Mutating a minibinder against a Spirochaetota PNPLA domain-containing protein

An acidic, glycine-rich surface poses a chemical problem: its carboxylates and backbone groups are well solvated, and a binder must make up for the water it displaces. This site, on a PNPLA domain-containing protein from Spirochaetota, mixes such groups with a few hydrophobic side chains. All structures and binding effects here are computed, and none has been tested experimentally.

Target sequence: MFSKKKIGLTLSGGAARGFAHIGVLKVLQENSIPIHYVTGTSVGSIVGALICGGYGWEEILKIARDLKWSELVRPTLSGMGLVKSDRLENFINDLLGSVEFRDLEIPLRVVAVDLNRAEELIFDSGSVARAVRASSSVPGIFEPVLEKKRVLVDGGVINNLPCSLARKMGAQKVIAVDLNANPSNDQPPENLLDITYRSFAIMLNNSSMEGRSNADIVIQPELHDYNYHDLSKADDMVRKGEEAAQAQIKRLKRLR

Starting binder, 94 residues: SRAGRAFRLAPRRIRASGIFTPSQLVDLMPTLHREFFRELRAQYEAAARGEGEVDSARNERELRAIVERFYRERGLSGRDDIDRVVRIVMDAAN

Predicted structure:
């Protein structure tokens, strides 16, 4: 008899494309695929925190369908970004109740970057909402999160698909959800914001490469038709996530 | 740690109870965290420092008022369901 394997779920960043994580989660839950550890970067850490806090895919989908940028960010004139994400932190605290990592149902790790030290920062303790906010602070768009002597930005700058981190937590099998396969786009960029997001997407693809080679199953939803800032296409992207996970269903079922 | 237990157990048990739809849970959970669990945590932390006691009777009354208001705002009735939710949360808070 084989002993049960510990399974890690690694959720990449990808801004609005993160709705696809919900479709993957639906397939995992409907097929009773156990998840013992979660690692996440950026939007992957948002969805990861909700999963680890006990939310099912149906609840997360309801949240996603009603989501507006005004609930997550507000404009700023600080010169450090276009928006401030203190509302994102409040949003997570409202949903999870100011939970700390040790209070989660499933162990979570969240990746951010310490800009001043030019190094990866892994959150494994303290406030989950604060960590998620820091991990989601896209350079040039979001103000960095200041914490003690740290200036924290989106983890995708260094590690957008933290599969090795899930293994360090104890995962023997790692399922990676990679939102950044094929970042090419034949359409010319329309404006500065588009250039900024597309440049960051190329960076996310590069910082996902280590994770792709270290996962047992890589799920890659077809998302190139969906831009990074449009929250109105949640159902479409959820469907793409579901389709990508279903394409791997035989391999996923063997993890049971 | 004791307050952490209540935060972890009560939401899990509410979800497992089948009383609420996913859409209702998305509305209910922020309300409970903001209006009930924050105060409960403060009471447990103060009690752990010897600075007061957890007032279970008052907490139960306040919780019931929150859940009753949740039902009322949505045009729902269900005294048995309200009683079950209050019991679930208060048992988890022990």
């Amino acid at each position: 008899m084989f002993s049960k394997k510990k399974i890690g779920l690694t959720l990449s960043g990808g801004a609005a494309r993160g709705f696809a994580h919900i479709g993957v989660l639906k397939v995992l839950q409907e097929n009773s695929i156990p998840i013992h550890y979660v690692t996440g970067t950026s939007v992957g850490s948002i969805v990861g925190a909700l999963i680890c806090g006990g939310y099912g895919w149906e609840e997360i989908l309801k949240i996603a369908r009603d989501l507006k940028w005004s609930e997550l960010v507000r404009p700023t004139l600080s010169g450090m970004g276009l928006v401030k994400s203190d509302r994102l932190e409040n949003f997570i605290n409202d949903l999870l109740g100011s939970v700390e990592f040790r209070d989660l149902e499933i162990p979570l790790r969240v990746v951010a970057v310490d800009l001043n030290r030019a190094e990866e920062l892994i959150f494994d303790s303290g406030s989950v909402a604060r960590a998620v906010r820091a991990s989601s602070s896209v350079p040039g768009i979001f103000e960095p999160v200041l914490e003690k002597k740290r200036v924290l930005v989106d983890g995708g700058v260094i590690n957008n698909l933290p599969c090795s981190l899930a293994r360090k937590m104890g995962a023997q099998k790692v399922i990676a959800v990679d939102l950044n396969a094929n970042p090419s786009n034949d359409q010319p960029p329309e404006n500065l914001l588009d250039i900024t997001y597309r440049s960051f997407a190329i960076m996310l693809n590069n910082s996902s490469m280590e994770g792709r080679s270290n996962a047992d199953i890589v799920i890659q939803p077809e998302l190139h038709d969906y831009n990074y800032h449009d929250l109105s296409k949640a159902d479409d992207m959820v469907r793409k996530g579901e389709e990508a996970a279903q394409a791997q269903i035989k391999r996923l079922k063997r993890l049971r | 740690s004791r307050a952490g237990r209540a935060f972890r157990l009560a939401p899990r048990r509410i979800r497992a109870s089948g009383i609420f739809t996913p859409s209702q849970l998305v509305d209910l959970m922020p309300t409970l965290h903001r209006e009930f669990f924050r105060e409960l945590r403060a009471q447990y932390e103060a009690a752990a420092r010897g600075e007061g006691e957890v007032d279970s009777a008052r907490n139960e009354r306040e919780l019931r008022a929150i859940v009753e208001r949740f039902y009322r705002e949505r045009g729902l009735s269900g005294r048995d369901d309200i009683d079950r939710v209050v019991r679930i949360v208060m048992d988890a808070a022990n």

The binder's first helix sets Arg12 against target Glu105 and Arg15 against Glu59. Its second helix runs from target Glu58 and Glu59 toward Asp94 and Gly97. Each trial is compared with the parent sequence, the best design so far, and every mutation is in the binder.

The first trial, Pro22His, replaces a second-helix proline that rests against target Glu58 and Glu59. Predicted binding is much weaker. The variant has no reliable bound pose, so there are no new contacts to read, but the imidazole may be too bulky for this spot.

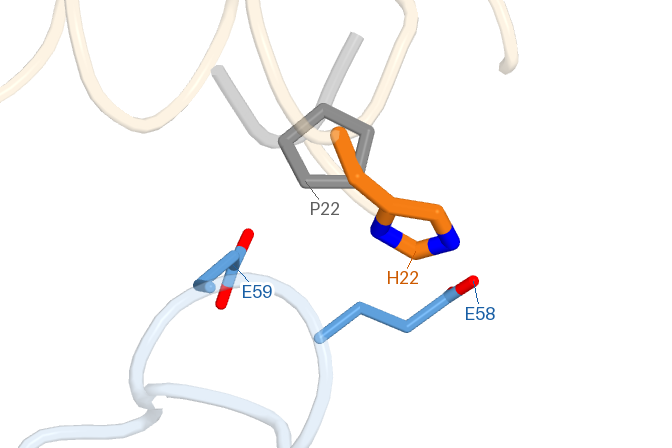
Pro22His beside target Glu58 and Glu59, with the old side chain gray, the new one orange and target residues blue. In every panel, a dashed line is a polar contact in that particular model; only those that persist from model to model count as bonds in the text.

Arg15Phe changes an arginine that lies against target Gly54 and Tyr55 and forms a salt bridge with Glu59. Computed binding goes down. Phenylalanine still touches Gly54 and Tyr55 but leaves Glu59, and binder Arg41 picks up a salt bridge with target Asp103. The ring probably cannot make up for the lost charge pairing at Glu59.

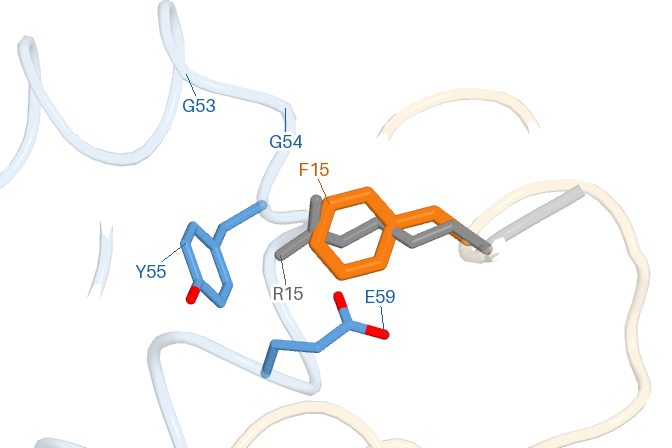
Arg15Phe with target Gly53, Gly54, Tyr55 and Glu59.

Met29Glu alters a second-helix methionine that only grazes target Tyr55 and Asp94. The result is a steep fall in computed binding. No dependable pose emerges. A carboxylate may be costly to bury near an already acidic surface, though the methionine's light contacts do little to explain so large an effect.

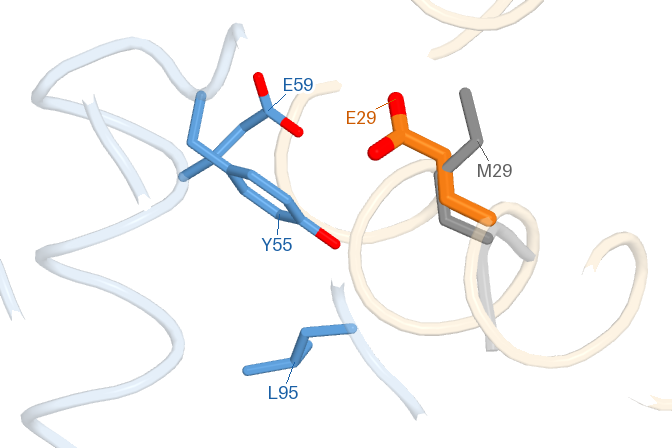
Met29Glu, laid onto the earlier design's pose, with target Tyr55, Glu59 and Leu95.

In Gln24Glu, the original second-helix glutamine has no consistent contact with the target. Predicted binding is stronger, and the variant becomes the parent sequence. Glu24 makes no lasting contact either, but the first helix engages differently. Binder Arg8 hydrogen-bonds to the backbone of target Asp103, and Pro11 takes over from Arg15 in packing against Gly54 and Tyr55. The benefit seems indirect, and the contacts do not reveal how it arises.

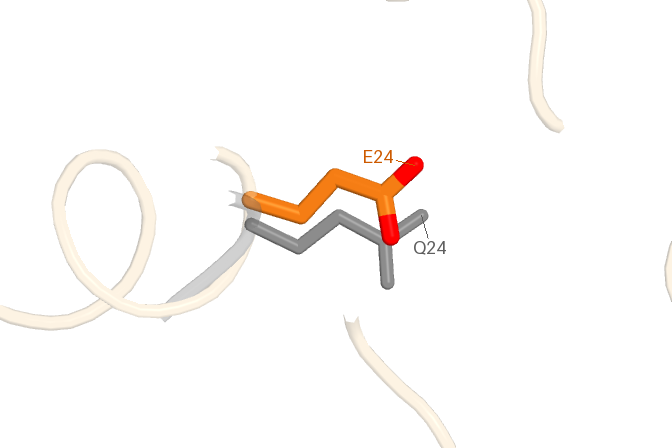
Gln24Glu, with no target residue near enough to be drawn.

Pro11Ser + His33Leu changes both helices. Pro11 sits against target Gly54 and Tyr55, while His33 touches Leu96 and Gly97 and hydrogen-bonds to the backbone of Asp94 and Gly97. Computed binding drops sharply. The complex no longer has a trustworthy pose. Serine offers less nonpolar surface and leucine has no side-chain hydrogen bonds to give, but either mutation, or both, could be responsible.

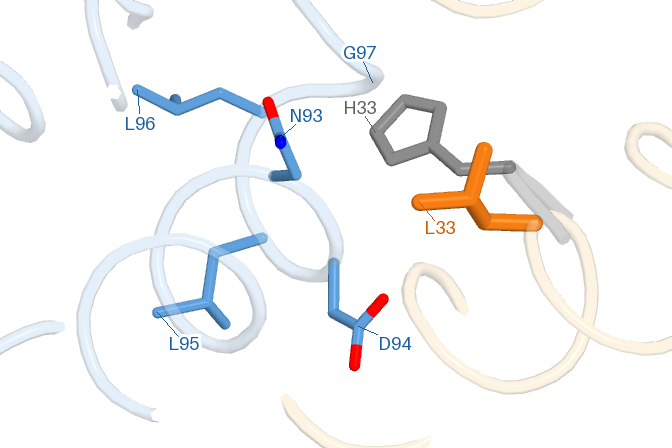
His33Leu with target Asn93, Asp94, Leu95, Leu96 and Gly97.

Arg8Ala + His33Tyr replaces that same histidine, along with the arginine that touches target Asp103 and bonds to its backbone. Predicted binding is about the same, and the parent sequence stays. Ala8 touches target Leu104, and Tyr33 lies against Leu95, Leu96 and Gly97. Binder Phe7 and Arg15 reach target Gly97 and Gly56, respectively, while Arg34 loses its salt bridge with Asp94. Added packing may offset the lost polar contacts.

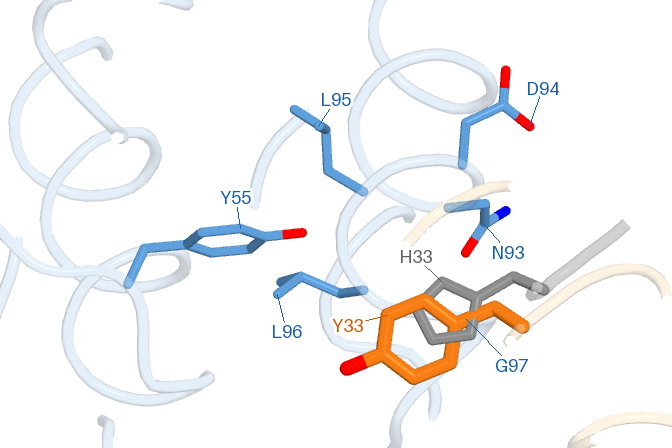
His33Tyr with target Tyr55, Asn93, Asp94, Leu95, Leu96 and Gly97.

Arg8Lys + Arg34Met exchanges Arg8, at target Asp103, and the second-helix arginine that packs and pairs with Asp94. For this pair, predicted binding is far weaker. Neither new residue holds a contact, and the binder shifts, with Pro11 leaving target Gly54 and Tyr55 and Val26 leaving Lys62. The previous trial gives up both arginines' polar contacts without a net penalty, so the shift may matter more than any one bond. The two mutations cannot be judged separately.

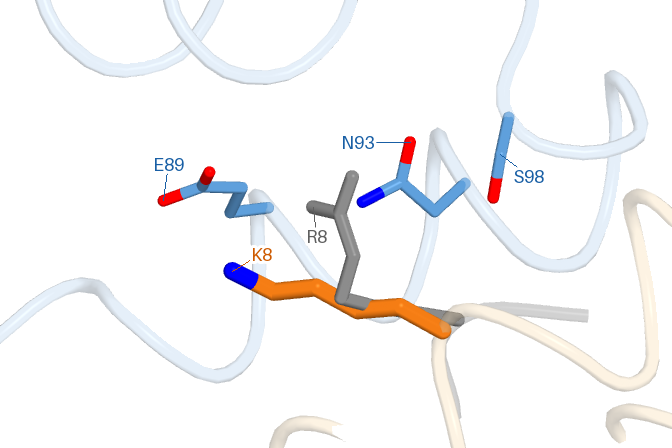
Arg8Lys, with the old binder laid onto the new pose, near target Glu89, Asn93 and Ser98.

Met29Leu revisits the methionine, which in the current parent sequence rests on target Tyr55. Computed binding goes down a long way. Leucine also touches Tyr55, and binder Arg41 pairs with target Asp103, but Arg8 loses its bond to the Asp103 backbone and Pro11 leaves Gly54 and Tyr55. Since glutamate also fares poorly here, methionine's combination of nonpolar character and an unbranched, flexible shape may help seat the helices.

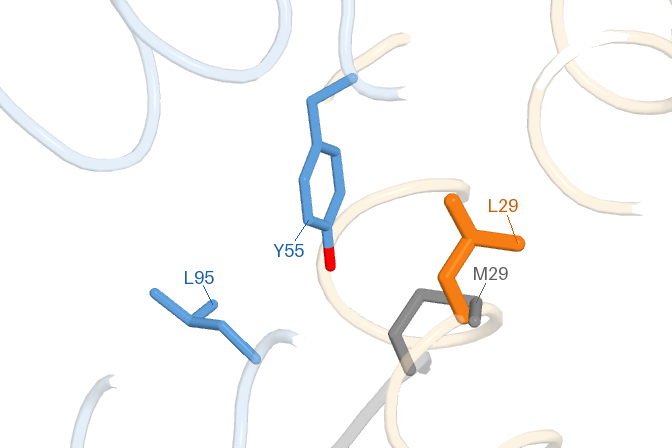
Met29Leu with target Tyr55 and Leu95.

Pro11Lys swaps the first-helix proline lying against target Gly54 and Tyr55. Computed binding goes up, and this mutation joins Gln24Glu in the parent sequence. Lys11 keeps the Tyr55 contact and hydrogen-bonds to the Gly53 backbone. Binder Ser1 gains a backbone hydrogen bond to target Asp103, and Phe7 meets Leu95 and Leu96. Meanwhile, Met29 leaves Tyr55, and Arg15 and His33 lose bonds to the backbone of Gly54 and Asp94, respectively. Lysine likely suits a loop offering both an aromatic ring and backbone carbonyls, and removing proline may also steady the helix.

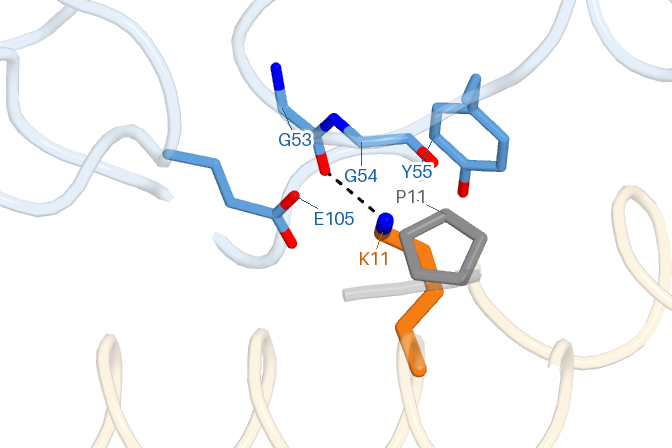
Pro11Lys with target Gly53, Gly54, Tyr55 and Glu105.

Gly4Ala + Arg8Leu falls within the first helix. Gly4 has no regular target contact, while Arg8 bonds to the backbone of target Asp103 and touches Glu105. The pair gives stronger predicted binding, and both mutations are carried forward. Ala4 and Leu8, a helical turn apart, both settle against target Val99. Covering this hydrophobic side chain plausibly helps, as might alanine's greater helix preference over glycine, but the credit cannot be divided.

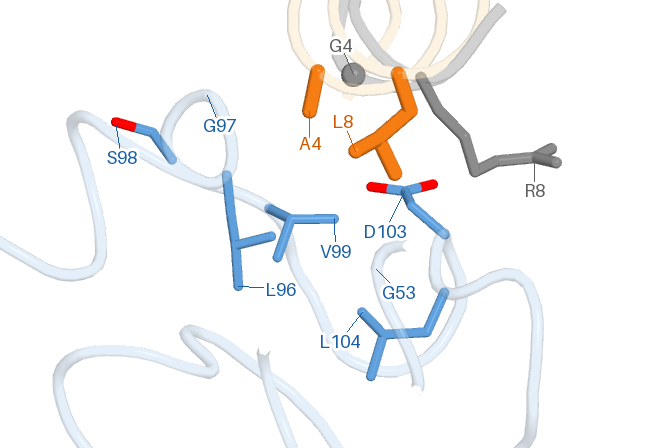
Gly4Ala + Arg8Leu with target Gly53, Leu96, Gly97, Ser98, Val99, Asp103 and Leu104.

Pro22Ala returns to the proline against target Glu58 and Glu59. Computed binding is essentially unchanged, so proline is retained. Alanine touches the same glutamates. Taken with the histidine result, this suggests that compactness matters more than the proline ring itself.

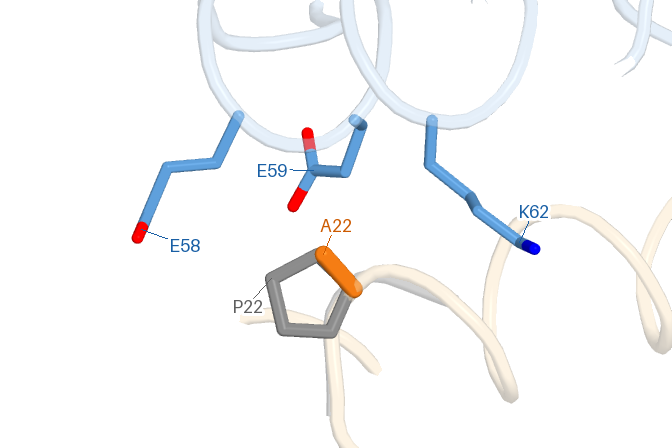
Pro22Ala with target Glu58, Glu59 and Lys62.

Ser23Glu replaces a second-helix serine that touches target Lys62. Predicted binding holds level, and the mutation is not kept. Glutamate also touches Lys62, but no salt bridge appears. Solvent may compete too well for these charges to gain much from their proximity.

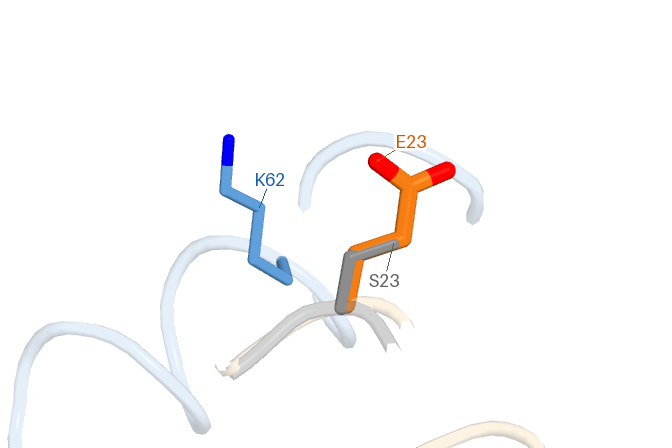
Ser23Glu beside target Lys62.

Lys11Arg exchanges the lysine that, in this parent sequence, rests on target Tyr55 and bonds to the backbone of Gly53 and Gly54. There is no clear change in computed binding, and lysine stays. Arginine keeps Gly54 and Tyr55, loses Gly53 and forms a salt bridge with Glu59. Binder Leu8 gains target Leu96, but Leu25, Val26 and Pro30 lose contact with Glu59, Tyr55 and Leu95, respectively. These gains and losses appear to cancel.

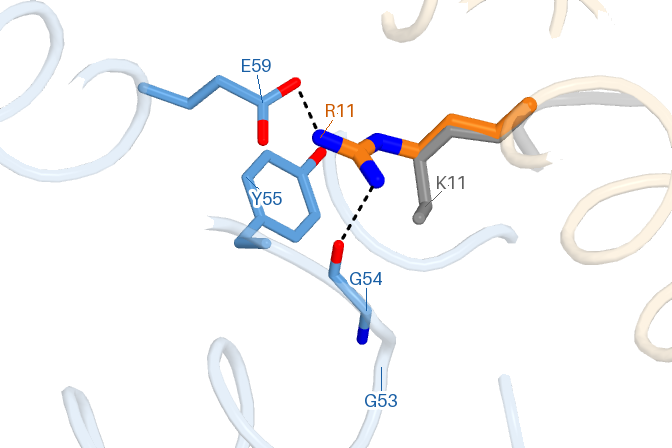
Lys11Arg with target Gly53, Gly54, Tyr55 and Glu59.

Pro30Ala changes a second-helix proline nestled against target Asp94 and Leu95. Predicted binding is weaker, so the parent sequence stands. Alanine only brushes Asp94, and binder Val26 loses contact with target Tyr55. The proline ring probably fills space that a methyl group cannot, and may also shape the helix.

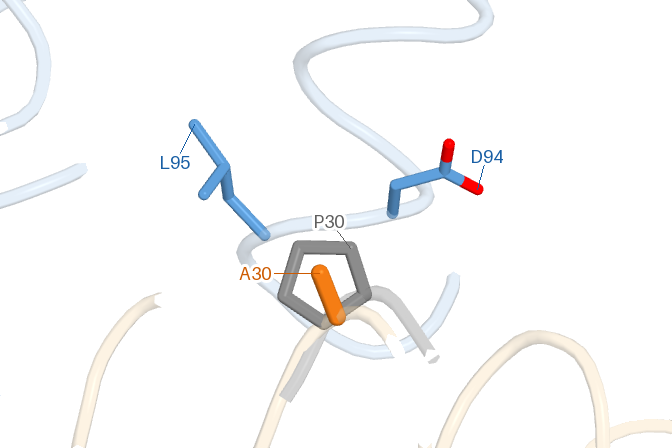
Pro30Ala with target Asp94 and Leu95.

The best design carries Gly4Ala + Arg8Leu + Pro11Lys + Gln24Glu. Its predicted binding is much stronger than the starting binder's, and its interface is modeled with confidence.

Final sequence: SRAARAFLLAKRRIRASGIFTPSELVDLMPTLHREFFRELRAQYEAAARGEGEVDSARNERELRAIVERFYRERGLSGRDDIDRVVRIVMDAAN

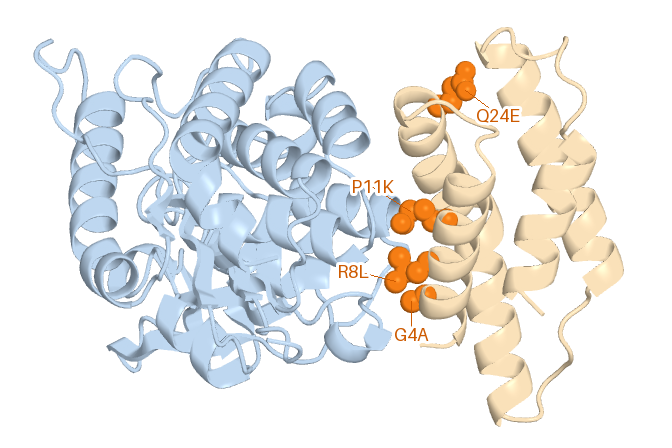
The whole final complex, with the target pale blue, the binder pale orange and side chains that differ from the start as orange spheres.

For this target, the predictions favor positive side chains facing its acids and nonpolar ones covering its hydrophobic patches. On the binder's first helix, that means Arg15 at target Glu59, lysine or arginine at position 11 beside Gly54 and Tyr55, and Ala4 with Leu8 over Val99. On the second helix, they favor a compact residue at 22, methionine at 29 and proline at 30 against target Asp94 and Leu95, with Glu24 helping from outside the interface.

The modeled interface also uses salt bridges from binder Arg5 to target Asp103, Arg12 to Glu105, and Arg34 and Arg38 to Asp94, together with packing by Phe7, Val26 and His33, although none of these positions is tested alone. The predictions argue against phenylalanine at 15, histidine at 22, glutamate or leucine at 29 and alanine at 30, and against the pairs Pro11Ser + His33Leu and Arg8Lys + Arg34Met.